# Designing a minibinder for crocodilian acyl-coenzyme A thioesterase 13

The target is acyl-coenzyme A thioesterase 13 from Crocodylia.

Target sequence: MRPALTLQSLREVVKRLVDTPGFDRVYDKIKLLSATPGKVVCEMKIEEQHTNRAGTLHGGLAATLVDVVSTVALINTERGEAGVSADMNITYISAPKMGEEILITGQVMKQGRRIAFTTTDLTNKATGKIVAQGRHTKYLGP

Starting binder sequence: DERRRRRRRRRDREEARELERQALRYLRSIRRARRELAELIRSGDMSPDELQAELHYYRHRLFWYELIFEVLAEELEKRRRKRDDDDDDEDDD

Structure prediction before any mutation:
Amino acid sequence: MRPALTLQSLREVVKRLVDTPGFDRVYDKIKLLSATPGKVVCEMKIEEQHTNRAGTLHGGLAATLVDVVSTVALINTERGEAGVSADMNITYISAPKMGEEILITGQVMKQGRRIAFTTTDLTNKATGKIVAQGRHTKYLGP
Amino acid sequence: DERRRRRRRRRDREEARELERQALRYLRSIRRARRELAELIRSGDMSPDELQAELHYYRHRLFWYELIFEVLAEELEKRRRKRDDDDDDEDDD
Repeated sequence: MRPALTLQSLREVVKRLVDTPGFDRVYDKIKLLSATPGKVVCEMKIEEQHTNRAGTLHGGLAATLVDVVSTVALINTERGEAGVSADMNITYISAPKMGEEILITGQVMKQGRRIAFTTTDLTNKATGKIVAQGRHTKYLGP
Repeated sequence: DERRRRRRRRRDREEARELERQALRYLRSIRRARRELAELIRSGDMSPDELQAELHYYRHRLFWYELIFEVLAEELEKRRRKRDDDDDDEDDD
């Protein structure tokens, strides 16, 4: 069986993405913990720059994490396609505070010829409570 | 011991070959994407808006392929440089 990318290679891909000046720096503290074909687990500690005015994880950043982590999961398949966003939905369930760590688990649920369906779950690392649940449908081209 | 060192060297070579295979896979994907885009442009079948959408789609694909390829290629170069250094050390006998 042909493996996807190694964990080390995926870590370097993410590092380059966040080191590029621009919007991707908002999740520059993300760490890729594990990767298997179609599934990646990342973690990130919530720091001041990641919070809204209430001192909890900014909802926009949560959506960005759904976007990037689901895309990395999709790249880590035999096909290796990032796709283009067709639909993204996120349900915010609880808001972690500054100082807490979250796990971000991106997973490809189905990869058809033209469309991929992914989920991304954000959970509190210490308690296991659900922070947010995302769905991201990606168009893979013709 | 000697057996452990032999197993490590074999594992390293297998990992390097897999890394090379993946780098070449992405290089082929880059070449294919560029050929597909060139063919679309030459065909002249699309409206300006359709062409712009296709250009955006291909630019996005190429960004990811090229990013991943560069990572893999640099890792391969790094592994080959390390191997050359280790061989030089063994020749000091």

All structures and binding effects here are computed, and would need experiments to confirm them.

## 1. W64->F, V71->L

Each mutant is built on the template, the best binder so far, initially the starting sequence. In its second helix, W64 rests against target T71, I75 and A82, and V71 against target S9, E12, V13 and R16. Is binding diminished in the W64->F, V71->L mutant?

Result: Yes, predicted binding is greatly diminished, and no reliable bound structure emerges. The smaller ring may leave a gap, or leucine may crowd the target helix.

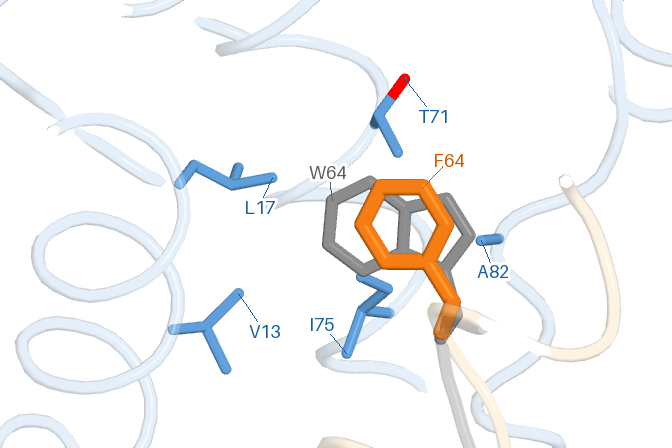
W64->F, with the old side chain gray, the new one orange, and target residues including T71, I75 and A82 blue. Each close-up shows one of several predicted models, with close polar atoms joined by dashes; the text follows the consensus of the predictions, so the two can differ.

## 2. L19->I, Y26->R, L67->Y

Binder L19 grazes target S9, binder Y26 grazes target L5, I75 and G80, and binder L67 lies against target V13 and R16. Might the L19->I, Y26->R, L67->Y mutant bind more poorly?

Result: Yes, much poorer binding is expected. The binder's placement is too uncertain to show which change is responsible.

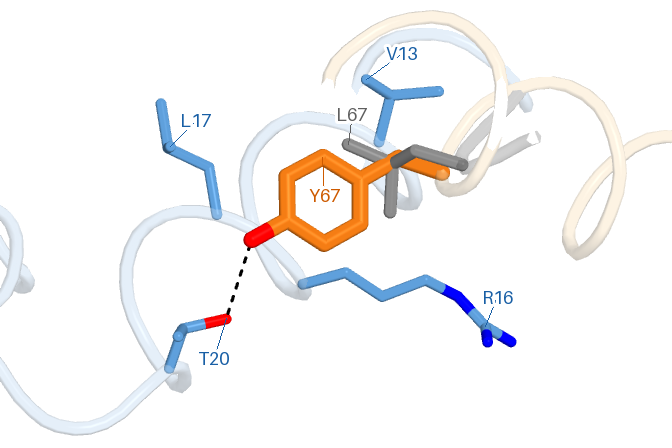
L67->Y with target V13, R16, L17 and T20.

## 3. R25->Q, F63->W, I68->H

Binder R25 hydrogen-bonds to the target backbone at E78 and R79. Binder F63 touches target L17, and binder I68 touches target L5 and I75. If the R25->Q, F63->W, I68->H mutant were made, would it lose grip?

Result: Yes, its predicted grip would loosen sharply, leaving no dependable model of the complex. A polar histidine among hydrophobic residues is one possible cause.

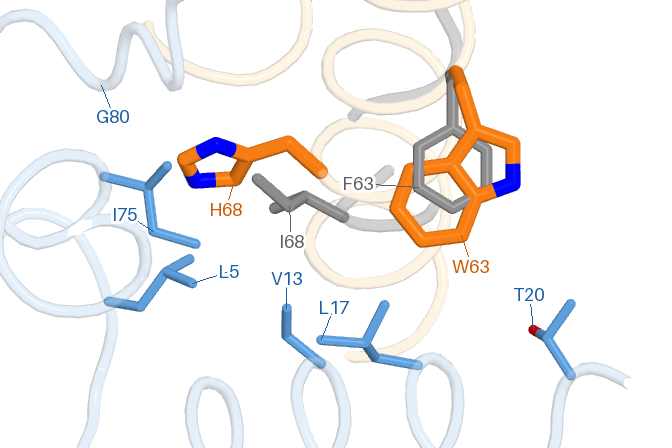
I68->H and F63->W with target L5, V13, L17 and I75.

## 4. L19->Q, L67->Y, E75->H

Binder L67 meets target V13 and R16, while binder L19 and E75 only brush target S9 and Q8, respectively. Is binding diminished in the L19->Q, L67->Y, E75->H mutant?

Result: Yes, computed binding is greatly diminished, again without a trustworthy complex. Mutant 2 shares L67->Y, so burying a hydroxyl may be costly, but both mutants also alter binder L19.

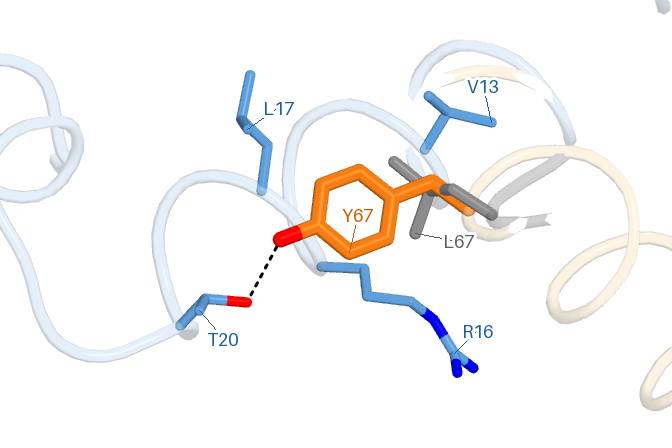
L67->Y beside target V13, R16, L17 and T20.

## 5. Y57->W

Binder Y57 lies against target V84, L140 and G141 and hydrogen-bonds to the L140 backbone. Might the Y57->W mutant bind more poorly?

Result: No; predicted binding is similar, and the template stays. W57 contacts target V84 and Y139 without the hydrogen bond, and binder W64 reaches target L17. This patch seems to accept different aromatic rings.

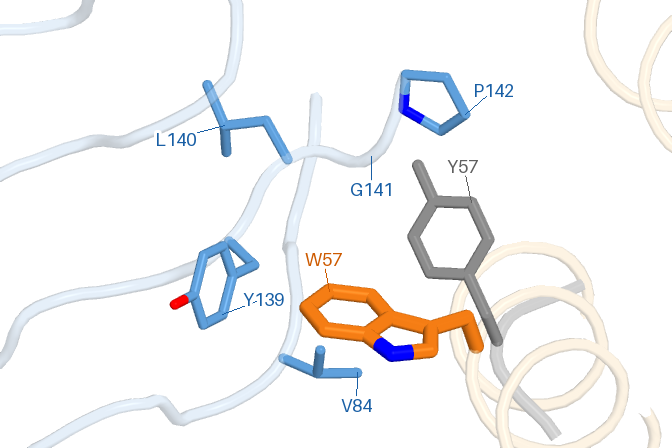
Y57->W with target V84, Y139, L140 and G141.

## 6. R25->K

R25, in the binder's first helix, hydrogen-bonds to the backbone of target loop residues E78 and R79. If the R25->K mutant were made, would it lose grip?

Result: No, its predicted grip would tighten, and it becomes the template. K25 keeps only the bond to target E78. Binder Y26 gains contact with target G80 and binder W64 with target L17, while binder I68 loses target L5. Lysine keeps the positive charge in a smaller group, perhaps letting neighbouring residues settle better.

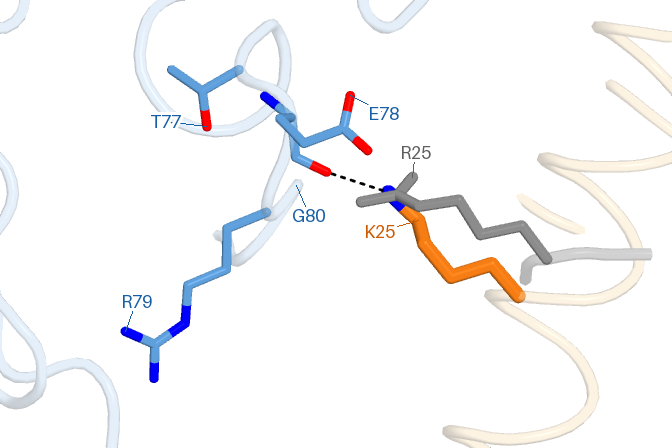
R25->K with target T77, E78, R79 and G80.

## 7. I68->Y

Binder I68 now rests on target I75. Is binding diminished in the I68->Y mutant?

Result: Yes, predicted binding is greatly diminished. Y68 reaches target S9, V13 and I75, but binder L72 loses target L5. Tyrosine is probably too bulky or polar for this hydrophobic site.

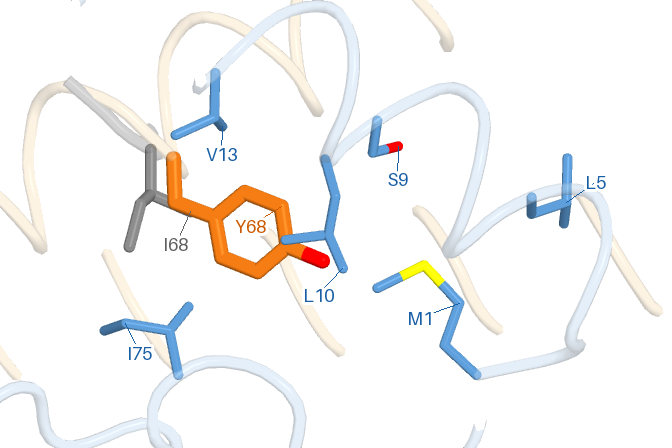
I68->Y with target L5, S9, V13 and I75.

## 8. E70->D

Binder E70 makes only glancing contact with target R16. Might the E70->D mutant bind more poorly?

Result: No; similar binding is expected, and the change is not kept. D70 still just skims target R16, suggesting that its length matters little. Elsewhere, binder E18 gains a salt bridge to target R2.

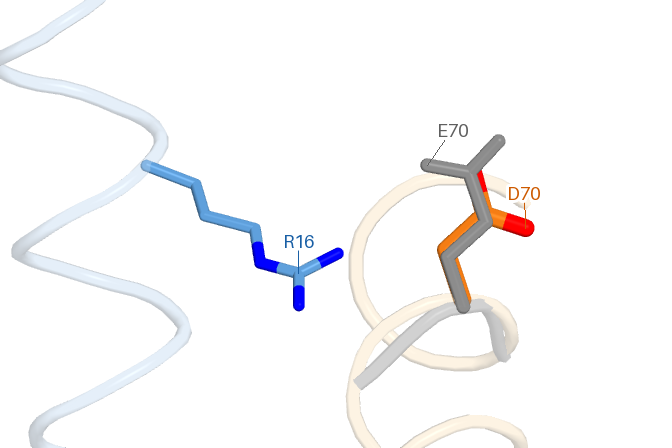
E70->D with target R16.

## 9. I68->V, V71->E

Binder I68 contacts target I75, and binder V71 sits against target S9, E12, V13 and R16. If the I68->V, V71->E mutant were made, would it lose grip?

Result: Yes, its modelled grip would loosen. V68 touches target V13 and I75. E71 forms a salt bridge with target R16 but also approaches the negatively charged target E12. Repulsion may outweigh the bridge, although the smaller V68 could contribute.

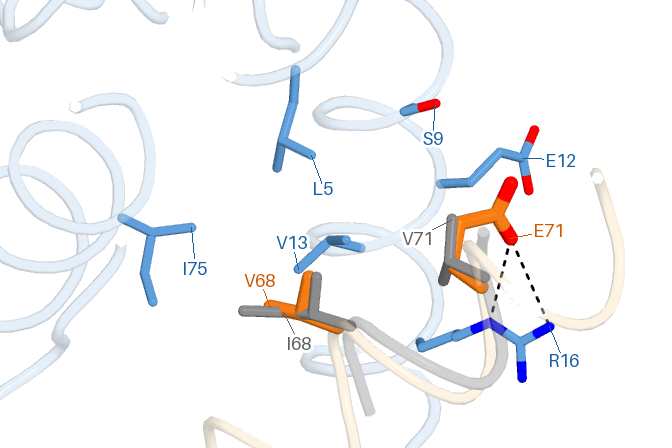
V71->E and I68->V with target E12, V13, R16 and I75.

## 10. E20->Q, Y57->F

Binder E20 has no lasting target contact, and binder Y57 now touches target V84 and Y139. Is binding diminished in the E20->Q, Y57->F mutant?

Result: No, predicted binding is about the same, and the template stays. F57 adds target G141, binder R61 bonds to target E81 and the L140 backbone, and binder I68 regains target L5. The tyrosine hydroxyl appears dispensable.

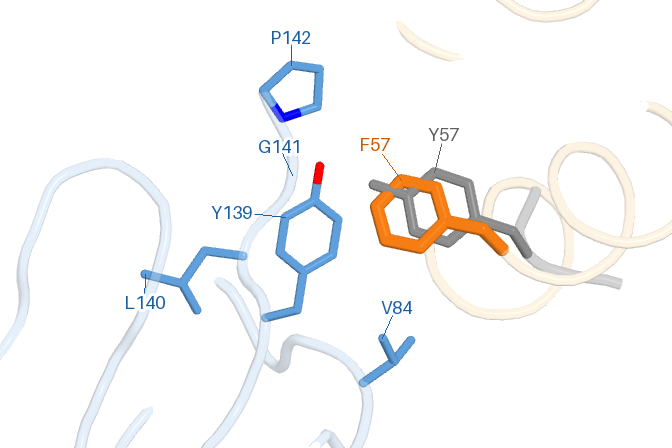
Y57->F with target V84, Y139 and G141.

## 11. Y57->F, Y65->F, L67->F

Binder Y57 meets target V84 and Y139, binder Y65 touches and hydrogen-bonds to target E81, and binder L67 meets target V13 and R16. Might the Y57->F, Y65->F, L67->F mutant bind more poorly?

Result: No; it is predicted to bind better and becomes the template. F57 spreads over target V84 and Y139 through P142, F65 stays against target E81 without the hydrogen bond, and F67 adds target L17. Binder E18 and Q22 gain contacts near the target's N-terminus, while binder H60, F63 and W64 lose some elsewhere. Broader hydrophobic packing may explain the gain, but no single change can be credited.

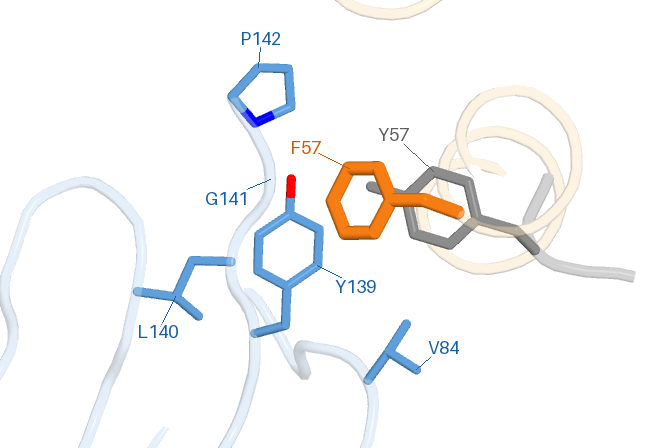
Y57->F with target V84 and Y139 through P142.

## 12. F65->L, E75->L

Binder F65 leans on target E81, and binder E75 lies against the like-charged target E12. If the F65->L, E75->L mutant were made, would it lose grip?

Result: No, its predicted grip would tighten, and both changes enter the template. The leucines keep the same partners. Binder H60 regains a hydrogen bond to the target G83 backbone, while binder R61 loses both its closeness to target R79 and its bond to target L140. Relief of charge repulsion is a plausible reason, though neither change is tested alone.

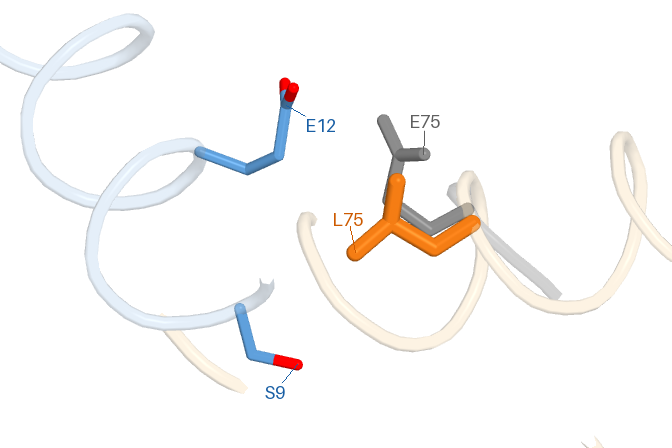
E75->L with target S9 and E12.

## 13. Q22->H, H60->N, D85->R

Binder Q22 touches target L5 and hydrogen-bonds to target S9 and the T6 backbone. Binder H60 engages target G83 and V84, while binder D85 has no stable contact. Is binding diminished in the Q22->H, H60->N, D85->R mutant?

Result: Yes, predicted binding is diminished. N60 preserves its contacts and R85 makes none. H22 still touches target L5 but bonds to the target A4 backbone instead, and binder Y26 loses target L5. Losing glutamine's hydrogen bonds may be the cost.

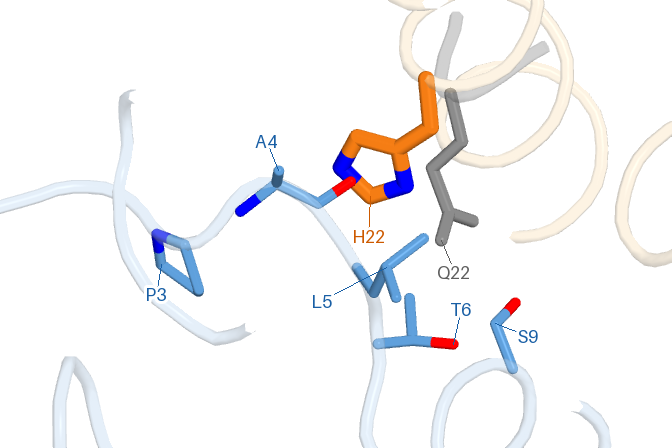
Q22->H with target A4, L5, T6 and S9.

## 14. A16->I, E70->D, V71->I

Binder A16 has no regular target partner, binder E70 skims target R16, and binder V71 contacts target E12, V13 and R16. Might the A16->I, E70->D, V71->I mutant bind more poorly?

Result: Yes, poorer binding is expected. I71 keeps valine's partners, while binder I16 and D70 make no lasting contact. Binder Q22 and H60 lose their bonds to the target backbone, perhaps because the larger I71 shifts the binder.

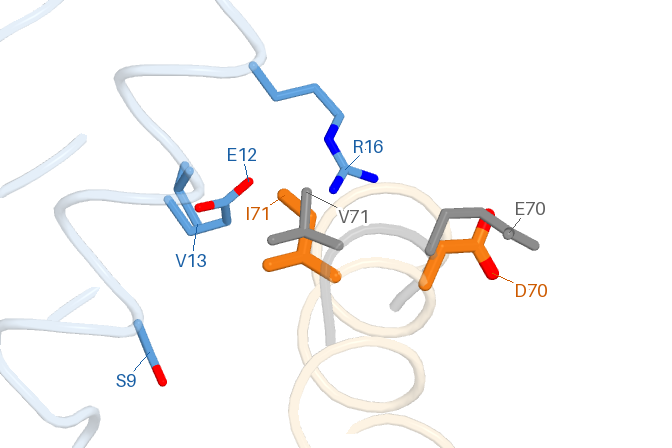
V71->I and E70->D with target S9, E12, V13 and R16.

## 15. A53->F

Binder A53, in the second helix, does not consistently touch the target. If the A53->F mutant were made, would it lose grip?

Result: Yes, its computed grip would loosen. F53 reaches target Y139, but binder E18 and Q22 lose contacts with target T6, and binder K25 with target A4. The added ring may disturb how the first helix sits.

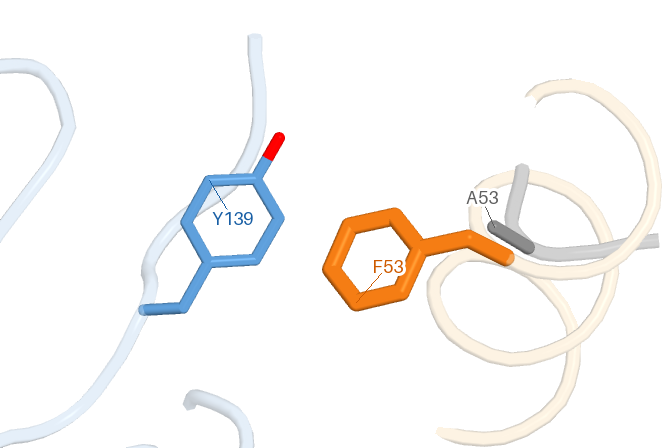
A53->F with target Y139.

## 16. V71->I, E74->D

Binder V71 rests on target E12, V13 and R16, and binder E74 forms a salt bridge with that arginine. Is binding diminished in the V71->I, E74->D mutant?

Result: Yes, modelled binding is diminished. Both positions keep their partners, so local contacts do not explain it. Some contacts are gained elsewhere, but binder E18 and Q22 lose target T6, and binder R21 stops packing against target R2.

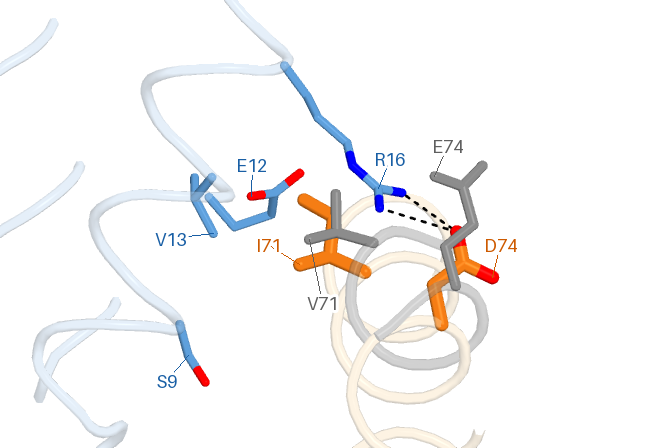
V71->I and E74->D with target S9, E12, V13 and R16.

## 17. R21->Q, Q22->H

Binder R21 lies against target R2 despite their like charges, and binder Q22 engages target L5, T6 and S9. Might the R21->Q, Q22->H mutant bind more poorly?

Result: Yes, poorer binding is expected. Q21 loses contact, H22 touches target A4 and L5 without hydrogen bonds, and binder K25 and Y26 lose some packing. As in mutant 13, histidine seems a poor substitute for glutamine, though it is never tested alone.

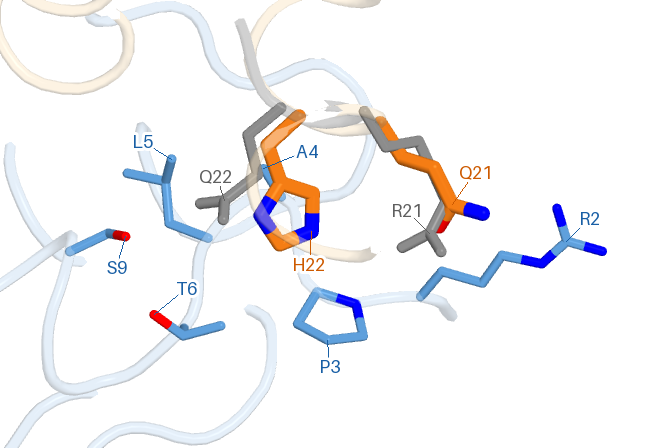
Q22->H and R21->Q with target R2, A4, L5, T6 and S9.

## 18. E74->D

Binder E74 pairs with the positive charge of target R16. If the E74->D mutant were made, would it lose grip?

Result: No, its predicted grip stays about the same, and the template is unchanged. The shorter D74 still makes the salt bridge, suggesting that either acid serves here.

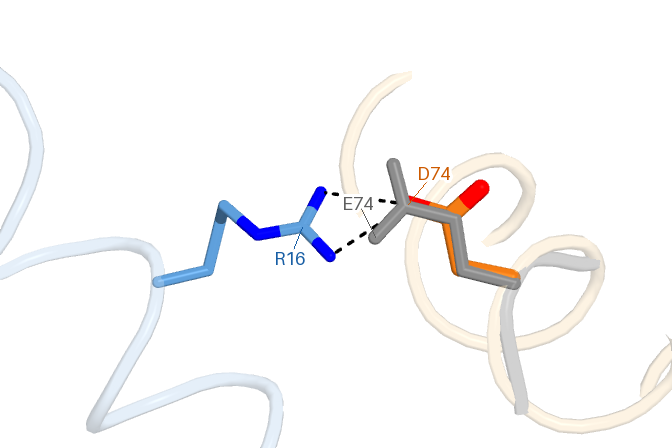
E74->D with target R16.

## 19. V71->I

Binder V71 nestles against target helix residues E12, V13 and R16. Is binding diminished in the V71->I mutant?

Result: Yes, predicted binding is diminished. I71 keeps those partners and binder L75 gains target S9, but binder E18 loses target T6 and binder R21 loses target R2. One extra carbon may be too much for this site, which could also account for mutants 14 and 16.

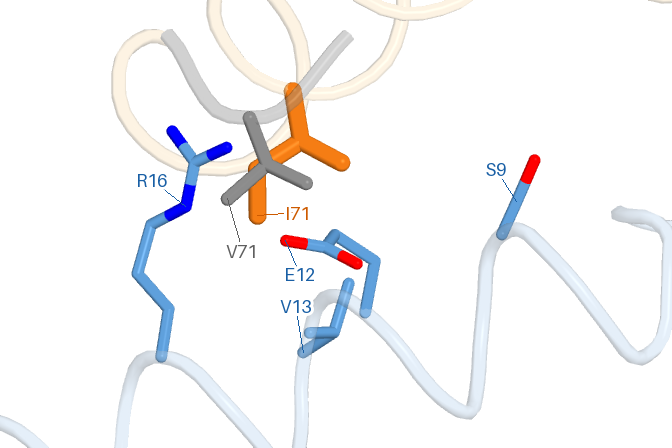
V71->I with target S9, E12, V13 and R16.

## The best design

Mutant 12 is the best overall, with far better predicted binding than the start. It carries R25->K, Y57->F, Y65->L, L67->F and E75->L.

Final binder sequence: DERRRRRRRRRDREEARELERQALKYLRSIRRARRELAELIRSGDMSPDELQAELHFYRHRLFWLEFIFEVLAELLEKRRRKRDDDDDDEDDD

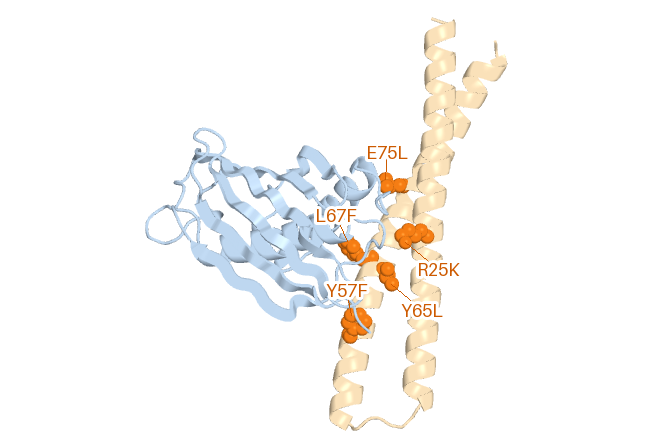
The final complex, with the target pale blue, the binder pale orange and the side chains that differ from the start as orange spheres.

## What this target wants from a binder

The predictions favor a hydrophobic face on the binder's second helix. Binder W64, F67, I68, V71 and L72 together cover target L5, V13, L17 and I75. Size appears critical in places: isoleucine is strongly preferred to tyrosine at binder position 68, and valine is preferred to isoleucine at 71. Binder position 57 accepts different aromatic rings against target V84 and Y139. Leucines at binder 65 and 75, favored as a pair, lie against target E81 and E12.

Polar contacts surround this face. The predictions favor lysine over arginine at binder 25, facing the target E78 backbone, and accept either acid at binder 74, facing target R16. The best design also keeps hydrogen bonds from binder Q22 to target T6 and S9, and from binder H60 to target G83.

The predictions argue against added bulk at binder positions 53, 68 and 71. On weaker evidence from combined changes, they also disfavor binder H22, Y67 and acids close to target E12. Judge each new contact by what happens across the whole interface, since several mutants gain one locally yet are predicted to bind less well.